Reading edits in a minibinder for galactoside O-acetyltransferase

The starting design is a helical, 75-residue minibinder modelled against galactoside O-acetyltransferase from Vibrio parahaemolyticus, or possibly one domain of it. All structures and binding effects here are computed, and none was measured.

Target: MEVIYTMKHNCFFLFVLFRKLFEFIKDFRRKCDKGYYRYIYRIPTSFIAGYSVNIHGEGELIVGENSYIGTNSAINLAKECSVSIGDNVSISHNVRIYTTTKESIKDPCGNSKVRNRDVNIGNNVWVGANVVVLPGVTICDNVTIGANSVVYKSIETPGVYTSSTMNFIKGY

Starting binder: SLSAREELRLAAQAVREQGSLSFEERMAYGQAILEATKEEAEQFSEDDAENLLLAGRTIRDGDYDEFLRFAEKVQ

Predicted structure:
Amino acid sequence: MEVIYTMKHNCFFLFVLFRKLFEFIKDFRRKCDKGYYRYIYRIPTSFIAGYSVNIHGEGELIVGENSYIGTNSAINLAKECSVSIGDNVSISHNVRIYTTTKESIKDPCGNSKVRNRDVNIGNNVWVGANVVVLPGVTICDNVTIGANSVVYKSIETPGVYTSSTMNFIKGY
Amino acid sequence: SLSAREELRLAAQAVREQGSLSFEERMAYGQAILEATKEEAEQFSEDDAENLLLAGRTIRDGDYDEFLRFAEKVQ
């Protein structure tokens, strides 16, 4: 414990002060982001967010009451699309919600065709950490999604879901 | 029944002593904080209520560093 602070007191003291300053800046940034998102999107005051949440794009975001989005999560709001999130939704940390995907087929000018599709998340949904939600997905009410899952198709039945388990391949 | 601050204090102590919690423990502590905070909503400033709610949600997620950060901000 004390070793961190005994060897080079002046250097370590300055690093402690700088770390405290950076923590204050993170807190201030989070408040600013919350205010900015409330101004840009229709978000109720009961929507709360962790640190470094990135909500971006020209589309619409609709969030019900008492919903939460965790640290480092992101919502992509493609033009003319919406993401809807119901009441009492927990979106854990490092979650990605996409409304855009690219098709491999090019238009006559050689450009990639982009597909934009809505995402709808119902009420009382818990999205586990590091989950990816792909464009066009609808998640019904009362669903729990296990961490590290990829949600590539709609969920129409309440319950607990996960998209992968560890598979034994071979021993050493 | 315990107040929101007392539930928060017990949860923070458990996290500091154990380092990590079982799924059942995380859910129990998180739910207790969230329920107590909602029952006591008029007793808290907007900032304290938000930090209590974030603490309850982050402990359920197993994000203990973020949980402790929000727990320490409640006055």

Binder helix 2 touches target Trp126. Helix 3 runs from target Lys31 and Lys34 across loops bearing Ile48, Tyr68 and Ser92. Helix 4 faces target Glu23, Lys26, Asp27 and Tyr51. Each candidate edits the current lead, initially this binder, and is compared with it.

Problem: What do L53Y in helix 3 and R69I in helix 4 do?

Solution: Predicted affinity is about unchanged, so neither is kept. Tyr53 packs against target Ile48, which leucine only grazed. Ile69 sheds both a salt bridge to target Glu23 and an unfavorable proximity to Lys26. Salt bridges form elsewhere while helix 2 loses target Trp126, so gains and losses may cancel.

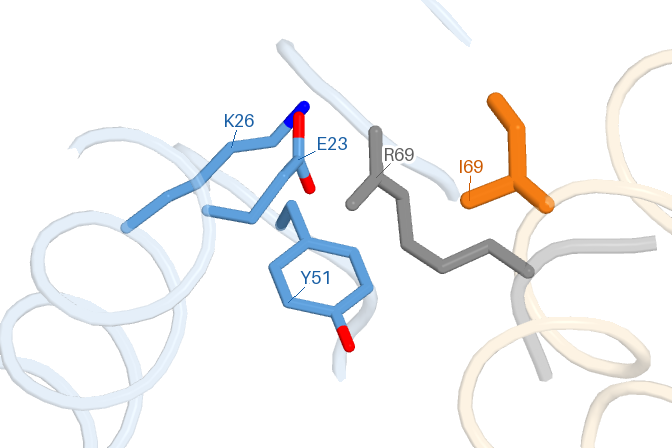
R69I near target Glu23, Lys26 and Tyr51, with the old side chain gray, the new orange and target residues blue. Each close-up shows one of several predicted models, with close polar atoms joined by dashes; the text follows the consensus of the predictions, so the two can differ.

Problem: How do E50I, L53M and R57L, all in helix 3, fare?

Solution: Computed binding goes down sharply, and no reliable pose emerges. Binder Glu50 had paired with target Lys34, while Arg57 hydrogen-bonded to target Ser90 and the Asn66 backbone. Hydrocarbon side chains can do neither, a plausible cause.

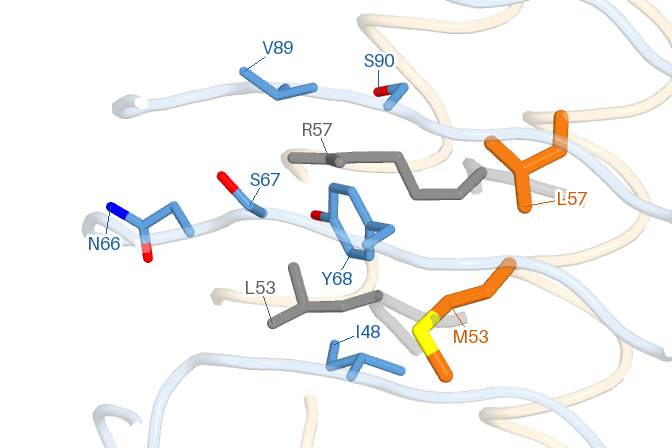
R57L and L53M near target Ile48, Asn66, Tyr68 and Ser90.

Problem: What follows from K38R in helix 2 and F70W in helix 4?

Solution: The prediction stays about level, and the lead stands. Binder position 38 has no steady contact either way. The larger Trp70 reaches target Arg30 as well as Tyr51, but binder Arg69 loses its salt bridge.

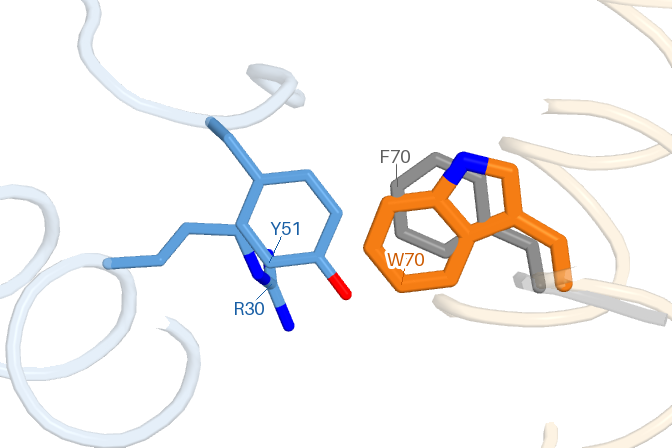
F70W beside target Arg30 and Tyr51.

Problem: What about R60H in helix 3 with R69E?

Solution: Predicted affinity rises, and both edits enter the lead. His60 rests on target Trp126, which arginine hardly reached. Glu69 trades the bridge to target Glu23 for one to Lys26, turning repulsion into attraction, and hydrogen-bonds to target Tyr51, as binder Lys73 now does too. Either edit could be responsible.

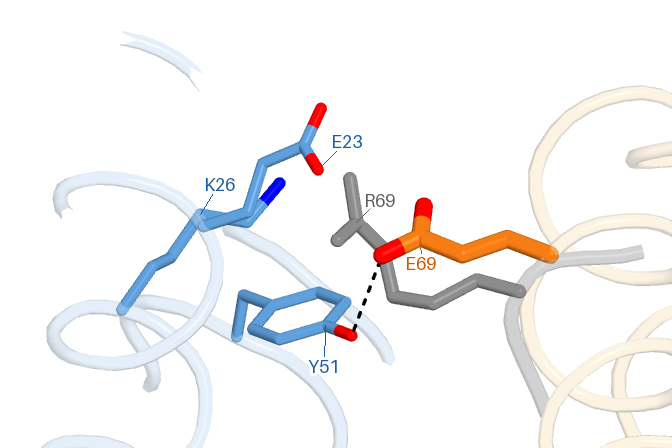
R69E among target Glu23, Lys26 and Tyr51.

Problem: How do E69R and K73L in helix 4 compare?

Solution: This candidate comes out behind in the prediction. Arg69 again puts positive charge near target Lys26, and Leu73 cannot keep lysine's salt bridge to target Asp27. Both hydrogen bonds to target Tyr51 vanish, so lost polar contacts probably matter here.

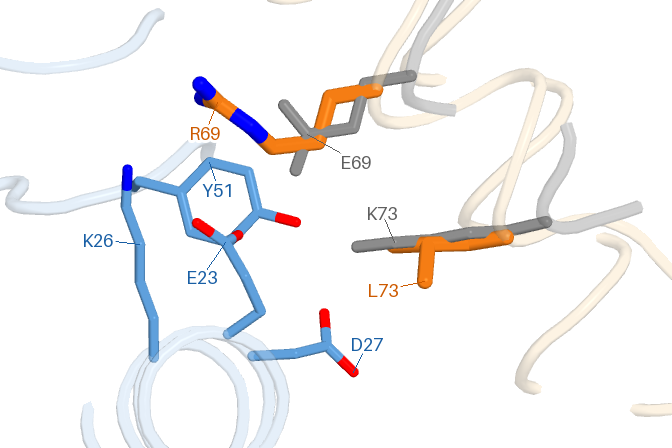
E69R and K73L facing target Glu23, Lys26, Asp27 and Tyr51.

Problem: And K73L with E39A in helix 2?

Solution: Predicted affinity falls steeply. Binder position 39 has no lasting contact before or after. Leu73 lies against target Asp27 without lysine's polar bonds, and binder Glu69 stops packing on target Tyr51. With other contacts gained, the size of the drop is hard to explain.

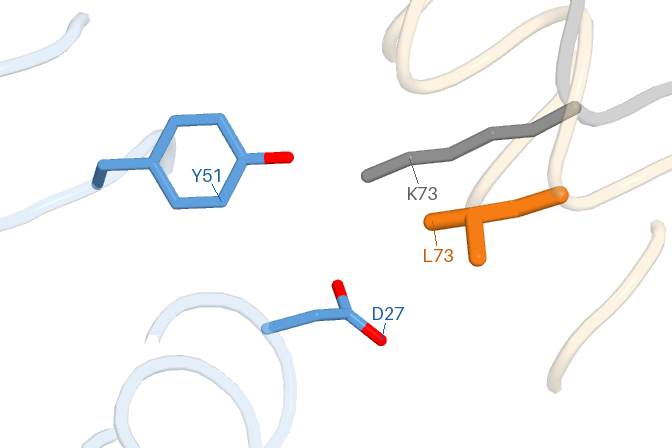
K73L beside target Asp27 and Tyr51.

Problem: What happens with E50D and L53M in helix 3?

Solution: Computed binding drops a long way. Yet the shorter Asp50 keeps the lead's salt bridges to target Arg30 and Lys34, and Met53 still touches target Ile48. The contacts do not account for this result.

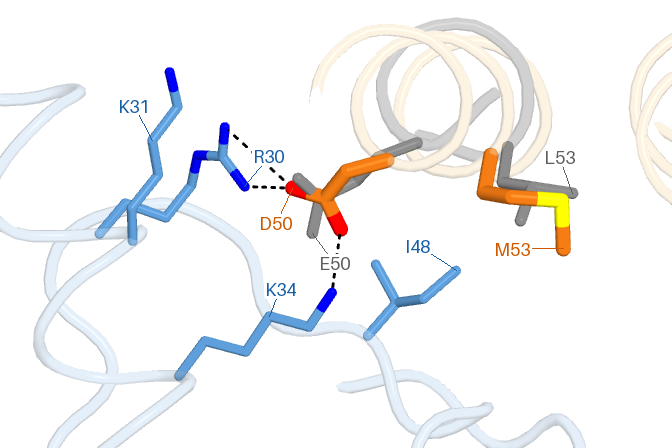
E50D and L53M near target Arg30, Lys34 and Ile48.

Problem: What comes of E25Q in helix 2 with E66S and E69R in helix 4?

Solution: The trio comes out ahead in the prediction and is carried forward. Gln25 makes no steady contact, and Ser66 keeps glutamate's contacts with target Tyr51 and Thr71. Arg69 bridges to target Glu23 again, despite nearby Lys26. Binder Thr58 and Asp61 settle against target Tyr68, and Asp61 bonds to the target's His93 backbone instead of Ser92 and Trp126. That reseating may help, but no single edit can be credited.

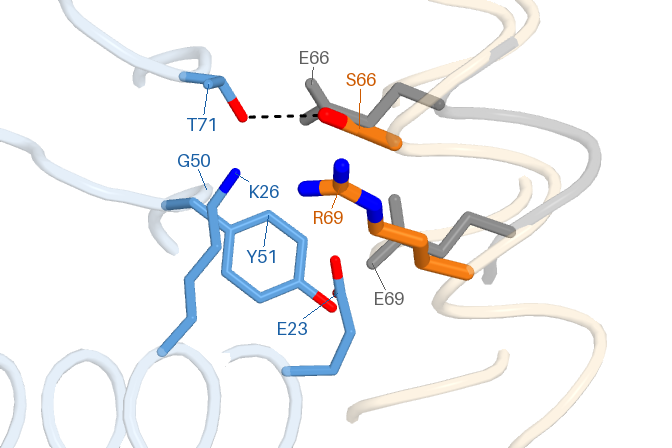
E69R and E66S near target Glu23, Lys26, Tyr51 and Thr71.

Problem: Where do H60F, S66M and R69K, spanning helices 3 and 4, leave the design?

Solution: It lands far behind in the prediction, without a dependable pose. Methionine lacks the hydroxyl that Ser66 offered target Thr71, and lysine has less reach than arginine toward target Glu23. These are possible causes only, and the effect of Phe60 on the contact with target Trp126 is unknown.

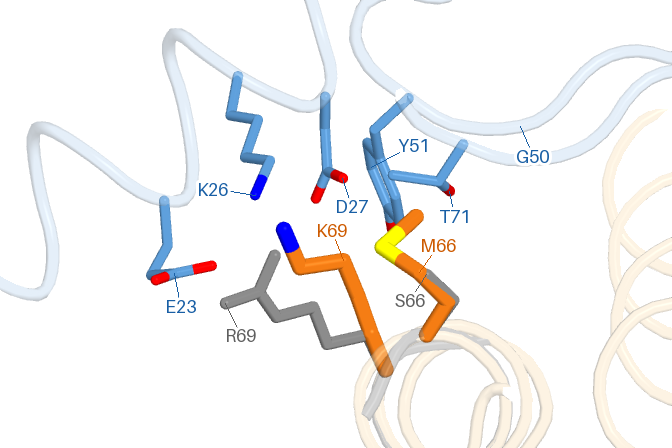
R69K and S66M, laid onto the earlier design's pose, near target Glu23, Tyr51 and Thr71.

Problem: What do F23R in helix 2 and R57K in helix 3 change?

Solution: Predicted affinity falls. Arg23 scarcely meets target Trp126, where phenylalanine packed. Lys57 stays on target Tyr68 and bonds to Ser90 but misses the Asn66 backbone, while binder Asp61 loses its hydrogen bonds to target His93. Both edits may contribute.

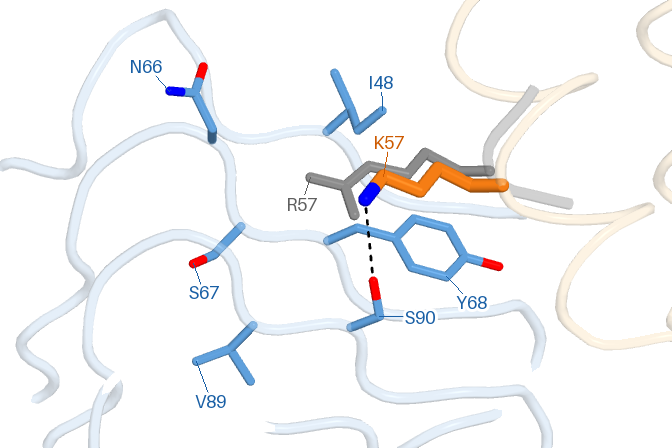
R57K near target Asn66, Tyr68 and Ser90.

Problem: How does R57K fare alongside E50Q?

Solution: Computed binding goes down heavily, and the pose is uncertain. Neutral Gln50 cannot form salt bridges with target Arg30 and Lys34, and lysine offers fewer hydrogen-bond donors than arginine. Two anchors of helix 3 may be weakened at once.

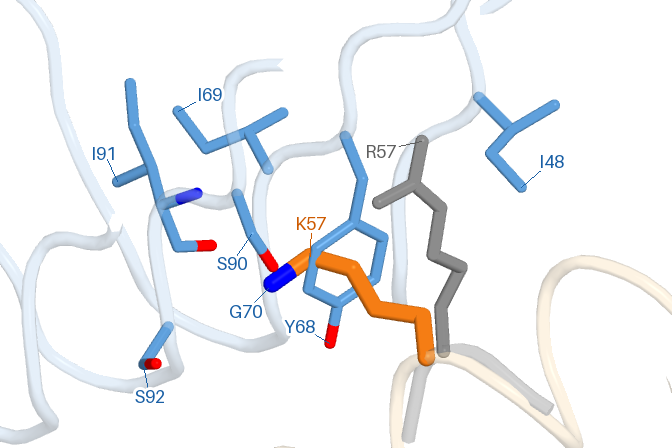
R57K, laid onto the earlier design's pose, near target Ile48, Tyr68 and Ser90.

Problem: What is the effect of L54I and D61E in helix 3?

Solution: Predicted affinity falls by a wide margin. Ile54 keeps target Ile48 but loses Ala49 and Tyr68. The longer Glu61 retains its hydrogen bonds, yet it stops packing on target Tyr68, as does binder Thr58. This ring seems to need closely fitting neighbors.

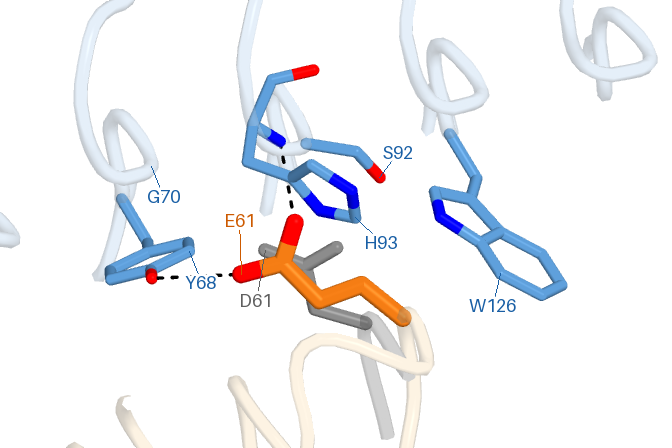
D61E among target Tyr68, Ser92 and His93.

Problem: What about R57G in helix 3 and R69Y in helix 4?

Solution: The pair trails badly in the prediction, with no trustworthy pose. Glycine removes the side chain that reached target Asn66 and Tyr68, and tends to destabilize helices. Tyr69 lacks the charge to pair with target Glu23.

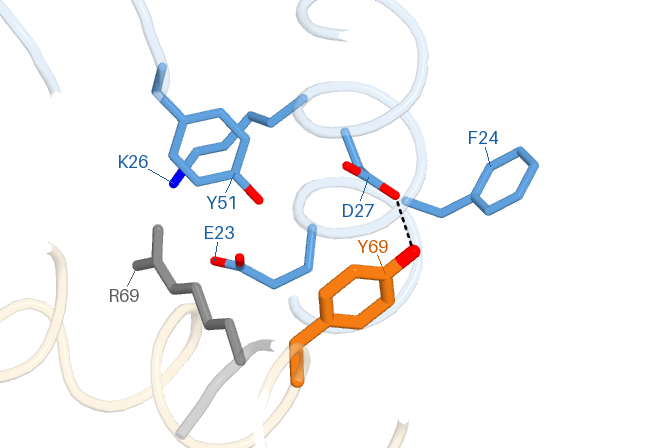
R69Y near target Glu23, Lys26, Asp27 and Tyr51.

Problem: How do H60Q in helix 3 and K73L in helix 4 perform?

Solution: Computed binding goes up, and both edits join the lead. Gln60 only brushes target Trp126, so histidine's packing appears dispensable. Leu73 rests on target Asp27, while binder Arg69 takes over that salt bridge and avoids target Lys26. This handover, absent from the earlier K73L candidates, may explain why leucine is accommodated here.

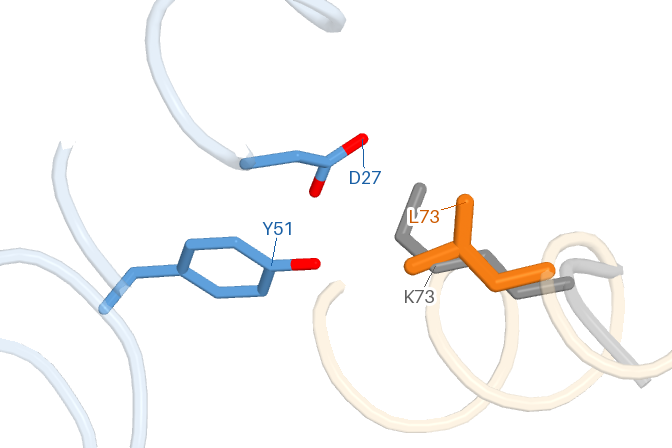
K73L next to target Asp27 and Tyr51.

Problem: What do L54Y and R57Y in helix 3 bring?

Solution: Predicted affinity falls greatly. Tyr54 gains hydrogen bonds to target Arg30 and the Ala49 backbone but leaves Tyr68. Tyr57 packs on target Ile48 and Tyr68, forfeiting arginine's bonds to Ser90 and the Asn66 and Val89 backbones. Binder Arg69 also loses target Asp27. The new contacts apparently cannot compensate.

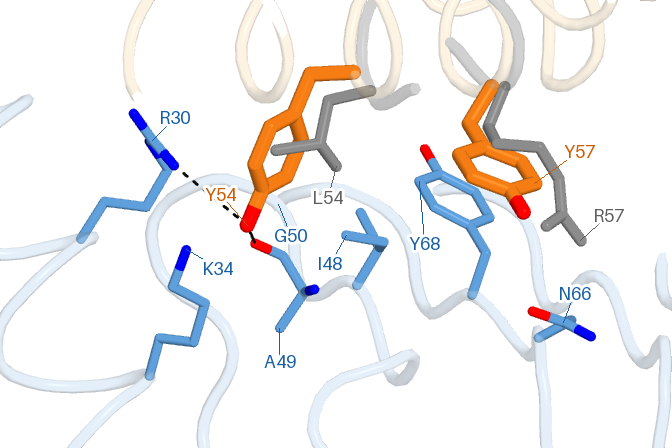
L54Y and R57Y near target Arg30, Ile48, Ala49, Asn66 and Tyr68.

The best design carries E25Q, R60Q, E66S and K73L, with position 69 back to arginine. It comes out far ahead of the start in the prediction, with a confidently modelled interface.

Final binder: SLSAREELRLAAQAVREQGSLSFEQRMAYGQAILEATKEEAEQFSEDDAENLLLAGRTIQDGDYDSFLRFAELVQ

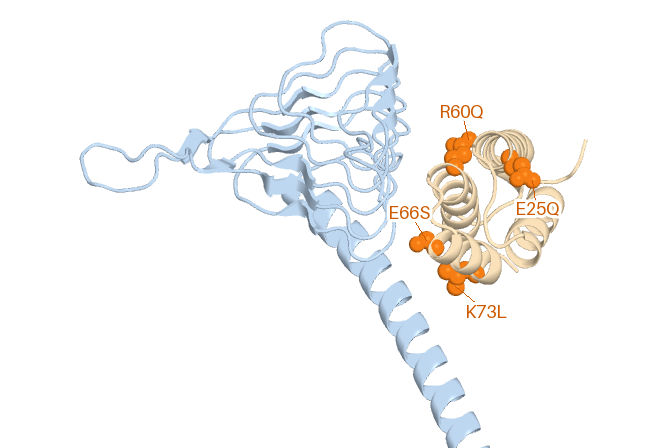
The final complex, with the target pale blue, the binder pale orange and side chains that differ from the start as orange spheres.

The predictions favor a helix 3 with Glu50 facing target Arg30 and Lys34, Leu54 fitted against target Ile48, Ala49 and Tyr68, Arg57 donating hydrogen bonds to the target loops, and a short Asp61 at target Tyr68 and His93. Every candidate altering these four lost ground, even with similar side chains, although each carried several edits.

Around that core, they favor hydrophobic Phe23 and Met27 on target Trp126, a small polar Ser66 at target Thr71, and aromatic Phe70 on target Tyr51. Binder position 69 depends on its neighbors, and the best arrangement has arginine bridging target Glu23 and Asp27. Avoid stripping polar anchors from helix 3, loosening the packing around target Tyr68, or removing binder Lys73 with nothing else to pair with target Asp27.